Mutating a minibinder against a DUF861 domain-containing protein

The starting design is a 91-residue helical minibinder that lays its first and third helices against the strands and neighbouring loops of its target, a DUF861 domain-containing protein from Actinomycetota. Every structure and outcome here is a computed prediction, and none is a laboratory measurement.

Target sequence: MSSRILWSSGTLEHESLPDGQVREGSPTTAVWEAPVADLSCGLWEHTVGVSTDVESAEIFVVLSGRARIEIEGQDPLEVGPGDVVELAAGARTVWHVSQTLRKFWVMP

Starting binder sequence: DEEVRALKIFAKFLIYLVPKYMPDAENSEEYREEIRRFERRIEEAARRGDAEEMLQYILEFLPLISELASSSKFRRRRRERRKKKKKKKKQ

Here is the predicted structure of the unmutated complex.
């Protein structure tokens, strides 16, 4: 049926962001997609720095770290551990990560 | 541990969504048992401070929620079609 171990402890494999997405510092990101059939979910991590993105529809919980998320057309969000956030598809964001942030995300 | 606390909050959020999104699931003993099992496992792992174990249980639970959503949507559409057919026959 399903595996008992879907995720093992460890560091996520980071890569540099495209230059066009970086506004401050040299942040890196990592993504891990859970091997769960018919569901898009996983982990994401972003080191200290400022980056831009165009979001997919998703819900996430911040597991660790802190950021301020500017979202075009609305007031920015201040997020930290335990915050549950919904992002609309196509939202244009600027992530100001002040402490390396890890989130668990689910795309409906 | 802040990860343990965050995962506990998220697990409770997921449980909260079931009756709001799929109200018919509350009437199924099978689904109620799976929700109680998930809640128990999260509580036990949280007491041990084991965030990896908690994440594992959340990942096992999410497909169940997806299955419940599909079944509830499909069953609700069938019930609505049945109600329309009964109204036609009475007319």
């Amino acid at each position: 049926m399903s595996s008992r171990i879907l995720w093992s402890s460890g560091t996520l494999e980071h890569e540099s962001l495209p230059d066009g997405q970086v506004r401050e510092g040299s942040p890196t990101t990592a993504v891990w997609e859970a091997p769960v059939a018919d569901l898009s979910c996983g982990l994401w991590e972003h080191t200290v720095g400022v980056s831009t993105d165009v979001e997919s529809a998703e819900i996430f919980v911040v597991l660790s770290g802190r950021a301020r998320i500017e979202i075009e057309g609305q007031d920015p969000l201040e997020v930290g551990p335990g915050d549950v956030v919904e992002l609309a598809a196509g939202a244009r964001t600027v992530w100001h990560v002040s402490q390396t942030l890890r989130k668990f995300w689910v795309m409906p | 541990d802040e990860e343990v606390r965050a995962l506990k909050i998220f697990a409770k959020f997921l449980i909260y969504l079931v009756p709001k999104y799929m109200p018919d699931a509350e009437n199924s003993e099978e689904y109620r048992e799976e929700i109680r099992r998930f809640e128990r496992r999260i509580e036990e792992a949280a007491r041990r401070g084991d965030a990896e174990e908690m994440l594992q249980y959340i990942l096992e639970f999410l497909p169940l929620i997806s299955e419940l959503a599909s079944s509830s949507k499909f069953r609700r559409r069938r019930r609505e079609r049945r109600k329309k057919k009964k109204k036609k026959k009475k007319q």

On helix 1, binder F10 rests against target V61, V84 and F104, while binder E3, A6 and L7 gather around target L63. On helix 3, binder L55, I58, L59 and L62 all meet target F104, and binder E52 and Q56 hydrogen bond to the target's N-terminal loop. Each round mutates the best design so far, called the template.

Round 1 changes E to Y at position 3, where the glutamate touches target L63. Carrying this mutation, the binder forms a predicted interaction weaker than the template's. No reliable pose emerges, so contacts cannot explain the loss.

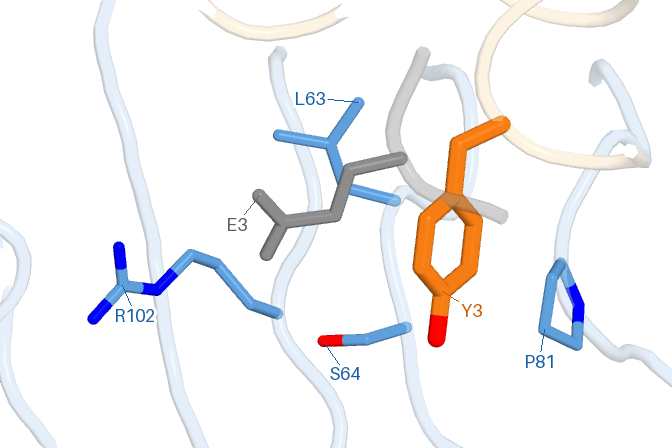
E to Y at position 3 near target L63, S64, P81 and R102, with the old side chain gray, the new one orange and target residues blue. These views use one predicted model apiece and draw its polar contacts as dashes; the text follows the consensus of the predictions, so the two can differ.

Round 2 combines F to M at position 10 with E to D at position 52. The phenylalanine touches target V61, V84 and F104; the glutamate touches target S8 and hydrogen bonds to S9. As for this pair, the binder is predicted to end up binding worse. Its placement is uncertain, and neither mutation can be blamed alone.

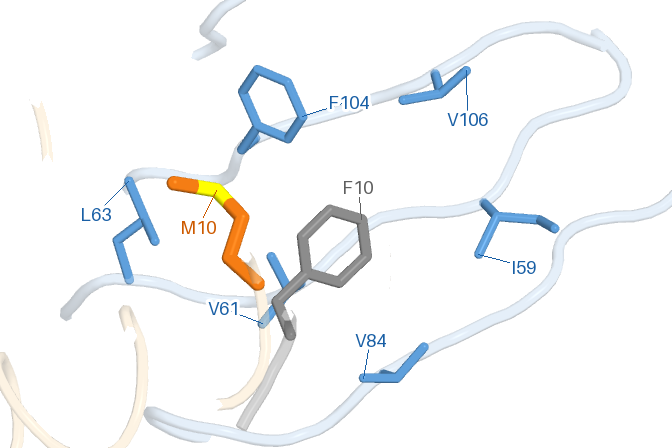
F to M at position 10, among target V61, V84 and F104.

Round 3 pairs E to Y at position 3, beside target L63, with E to K at position 60, which has no lasting target contact. The short version of the prediction: likely worse binding. There is again no dependable pose, and the tyrosine, unfavorable by itself, may account for the result.

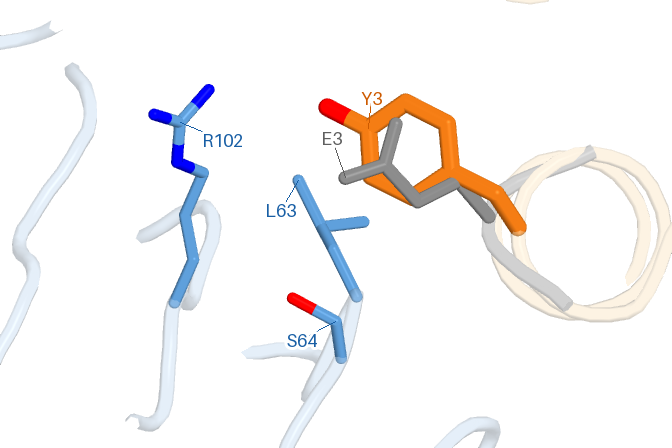
E to Y at position 3, near target L63, S64 and R102.

Round 4 changes F to V at position 10 and I to F at position 58, both of which touch target F104. Relative to the template, this variant is predicted to bind worse. It cannot be placed with confidence, but a ring on helix 3 apparently does not substitute for the one removed from helix 1.

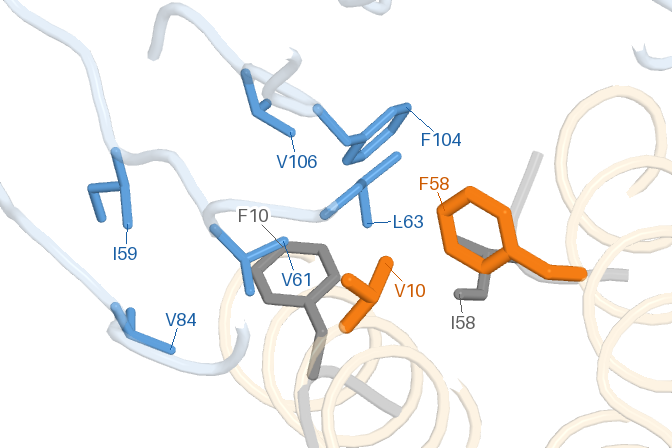
F to V at position 10 and I to F at position 58, with target V61, V84 and F104.

Round 5 combines E to D at position 52, beside target S8 and S9, with P to A at position 63, which touches target V36. The prediction suggests better binding, and this variant becomes the template. The binder shifts: its D52 hydrogen bonds to target W7 and S9, its A63 still touches target V36, and its F10 reaches target V106. The shorter acid may fit the loop more closely, and alanine suits a helix better than proline does, but their contributions cannot be separated.

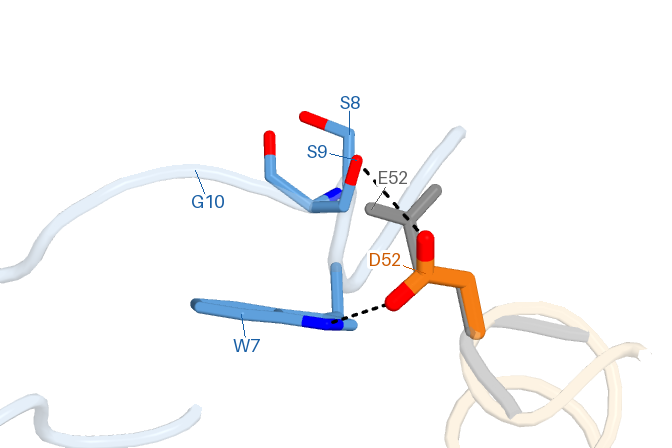
E to D at position 52, beside target W7, S8, S9 and G10.

Round 6 changes Q to N at position 56. In the template, the glutamine lies against target L6 and hydrogen bonds to the backbone of target R4, L6 and W7. Carrying asparagine, the binder forms a stronger modelled interaction, and the mutation is kept. The pose adjusts again. Binder N56 loses the bond to R4, keeps the others and now lies against target W7 too, while binder L59 gains contact with target A34. A shorter amide plausibly lets the helix settle closer to the loop.

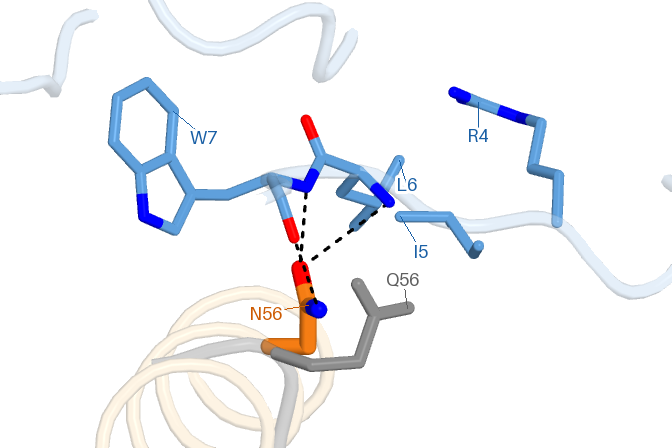
Q to N at position 56, beside target R4, I5, L6 and W7.

Round 7 changes L to I at position 59, where the leucine meets target L6, W32, A34 and F104. With this mutation the binder is expected to end up binding better, so it becomes the template. The isoleucine keeps those partners and adds target C41. Elsewhere, binder F10 gains target I59, binder D52 gains target S8, and binder L62 gains target V106. Since leucine and isoleucine are isomers, the likely cause is shape: a branch nearer the backbone seems to fit this hydrophobic patch better.

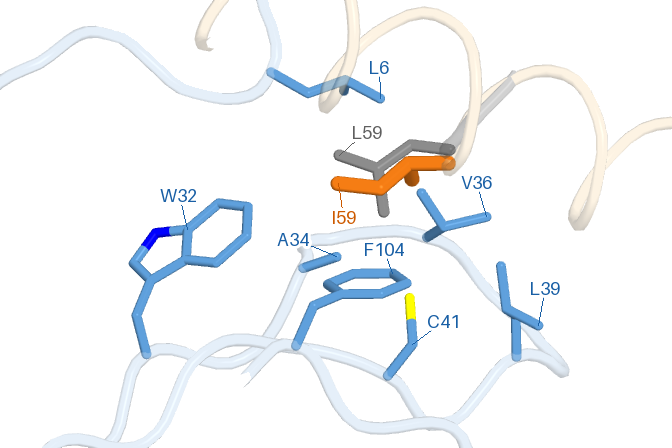
L to I at position 59, among target L6, W32, A34, C41 and F104.

Round 8 changes L to Y at position 17, where the leucine only grazes target I59. In short, predicted binding is about the same, and the template stays. The tyrosine makes fuller contact with target I59, and binder I9 meets target G82, but binder F10 loses target I59. One contact may simply be traded for another.

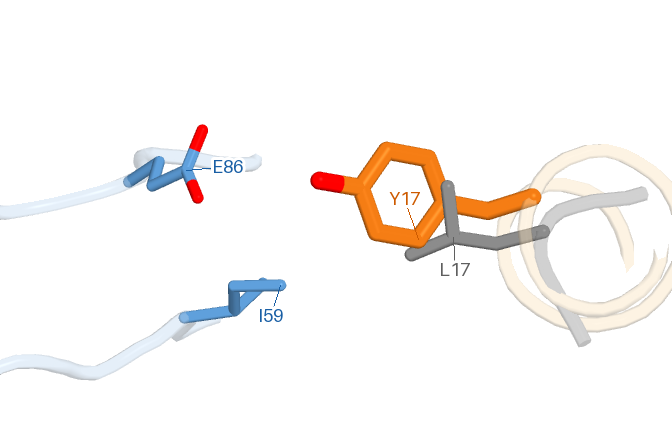
L to Y at position 17, near target I59 and E86.

Round 9 changes R to M at position 78 and K to N at position 85, both in the charged end of helix 3 and without steady target partners. Relative to the template, the variant is expected to bind about the same, and it is set aside. Neither new residue engages the target, which presumably explains the result.

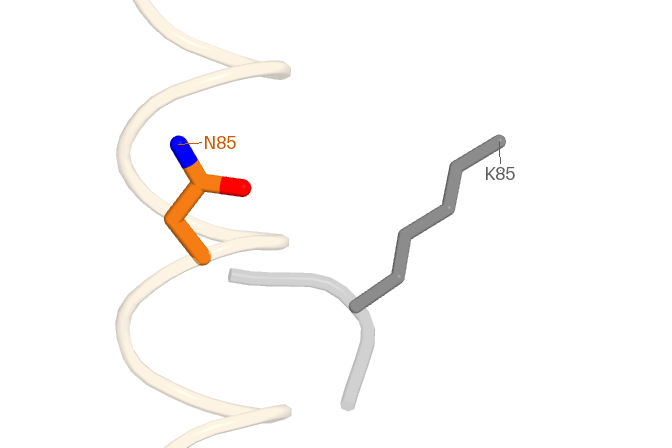
K to N at position 85, with the old binder overlaid on the new pose and no target residue close enough to draw.

Round 10 changes I to V at position 59, where the binder's isoleucine touches target L6, W32, A34, C41 and F104. The prediction suggests unchanged binding, so isoleucine stays. Valine keeps all these partners except W32, which binder L55 picks up. This fits the idea that branching at the beta carbon, shared by valine and isoleucine, matters more here than size.

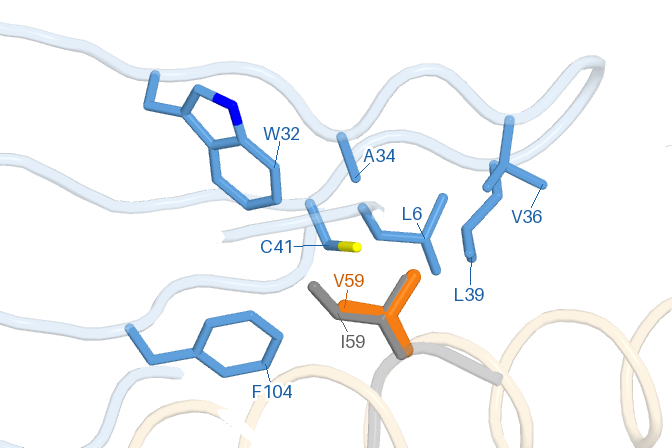
I to V at position 59, among target L6, W32, A34, C41 and F104.

Round 11 changes L to G at position 7, where the leucine leans on target L63. Carrying glycine, the binder forms a weaker predicted interaction than the template. Position 7 loses its contact and binder L62 leaves target V106, although binder E3 gains a hydrogen bond to target S64. Glycine probably costs both hydrophobic packing and helix stability.

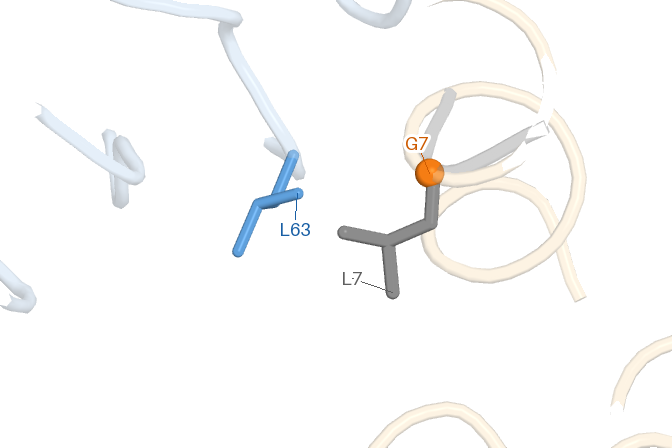
L to G at position 7, beside target L63.

Round 12 tests K to N at position 85 alone; the lysine has no regular partner on the target. As for this mutation, the binder is predicted to bind about as well as before, and the template stands. The asparagine also lies away from the interface.

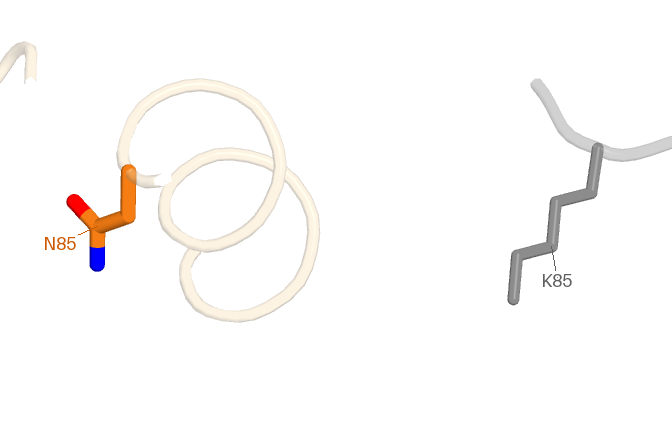
K to N at position 85, with the old binder superimposed on the new pose and no target residue in range.

Round 13 changes R to A at position 82, another helix 3 site without persistent target contact. The short version: no change in binding is predicted, and the mutation is not kept. Alanine finds no partner either, so there is probably little to gain or lose here.

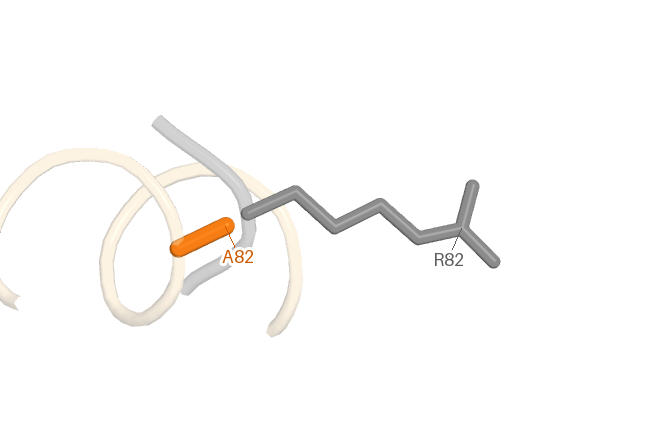
R to A at position 82, with the old binder laid over the new pose and no target residue nearby.

Round 14 tests F to V at position 10 alone. The ring now spans target I59, V61, V84, F104 and V106. Relative to the template, this variant is predicted to bind far worse. Valine reaches only target V61 and F104, and the binder shifts. Its E3 leaves target L63, its F13 leaves target V84, and its D52 loses the hydrogen bond to target W7. New contacts, including a salt bridge from binder E2 to target R66, do not compensate. The large ring appears to anchor the whole pose.

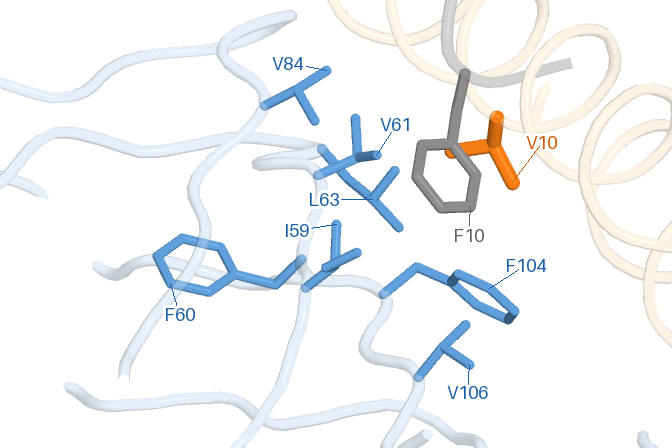
F to V at position 10, among target I59, V61, V84, F104 and V106.

Round 15 tests R to M at position 78 alone, where the arginine makes no sustained target contact. Modelling suggests unchanged binding, and the template is retained. The methionine stays off the target; binder I9 picks up target G82, apparently to little effect.

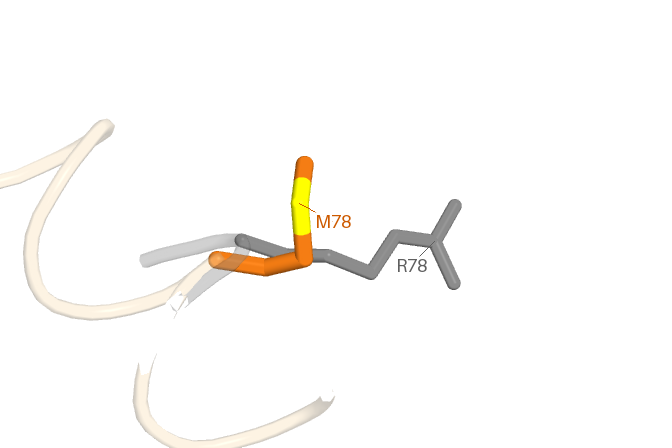
R to M at position 78, with the old binder overlaid on the new pose and no target residue nearby.

Round 16 changes R to E at position 41 on helix 2, where the arginine just brushes target S3. Carrying glutamate, the binder forms a predicted interaction about matching that of the template, which stays. The glancing contact disappears, suggesting that it contributes little.

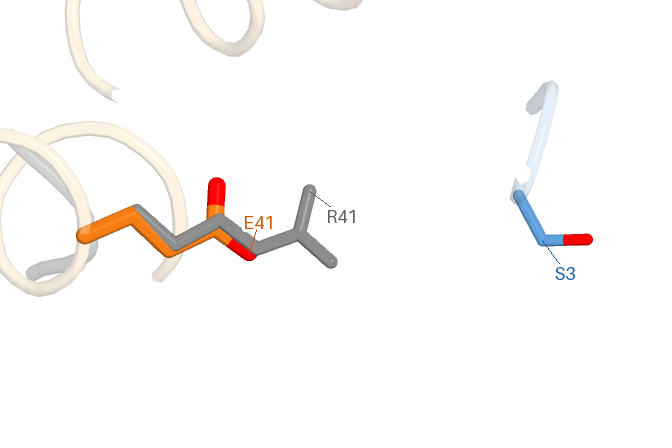
R to E at position 41, near target S3.

Round 17 combines F to M at position 10, on the hydrophobic strand surface, with L to V at position 17, which skims target I59. With this pair, the binder is expected to end up binding worse. Methionine touches only target V61 and F104, and the valine has no steady partner, though binder I9 gains target G82. Loss of the ring is a plausible cause, given round 14, but methionine is not tested alone.

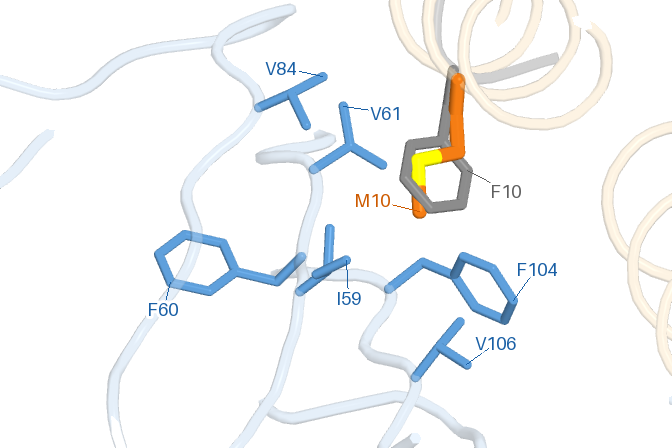
F to M at position 10, among target I59, V61, V84, F104 and V106.

Round 18 combines I to V at position 59, in the patch around target C41, with S to V at position 66, which lightly contacts target D38. In brief, no change in binding is expected, and the template stays. The pose shifts, binder V66 rests against target D38, and target W32 again passes from binder position 59 to binder L55. A nonpolar side chain presumably gains little from touching an acid.

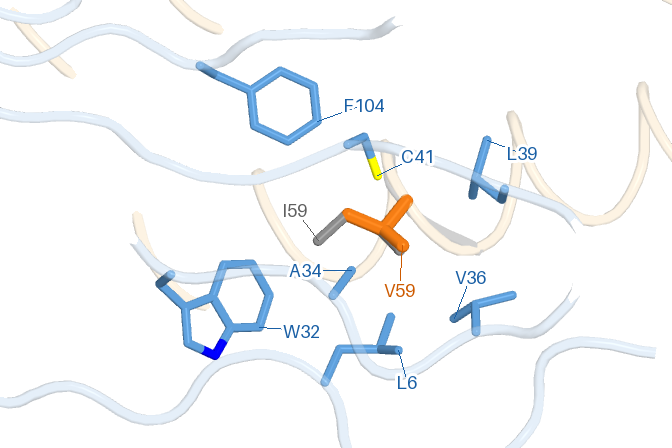
I to V at position 59, with target L6, W32, A34, C41 and F104.

The best design is the template from round 7, predicted to bind far better than the start, with a confidently modelled interface. It carries E to D at position 52, Q to N at position 56, L to I at position 59 and P to A at position 63.

Final binder sequence: DEEVRALKIFAKFLIYLVPKYMPDAENSEEYREEIRRFERRIEEAARRGDADEMLNYIIEFLALISELASSSKFRRRRRERRKKKKKKKKQ

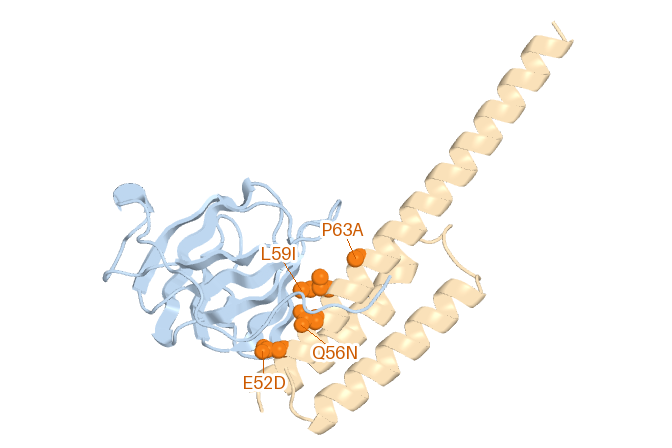
The whole final complex, with the target pale blue, the binder pale orange and side chains that differ from the start as orange spheres.

The predictions favor a binder that covers the hydrophobic strand surface around target F104 while hydrogen bonding to the target's N-terminal loop. On binder helix 1, they favor the broad aromatic ring of F10, supported by L7 against target L63 and by F13 against target I59 and V84. On helix 3, they favor a beta-branched residue at position 59, isoleucine or valine, among the nonpolar binder residues L55, I58 and L62. Facing the loop, they favor short polar side chains: asparagine at position 56, and aspartate at position 52, whose benefit is seen only together with alanine at position 63.

They disfavor giving up the ring at binder position 10, glycine at position 7 and tyrosine at position 3. The mutations tried at the edge of the interface (tyrosine at 17, glutamate at 41, valine at 66) and at the distant positions 78, 82 and 85 offer no predicted gain.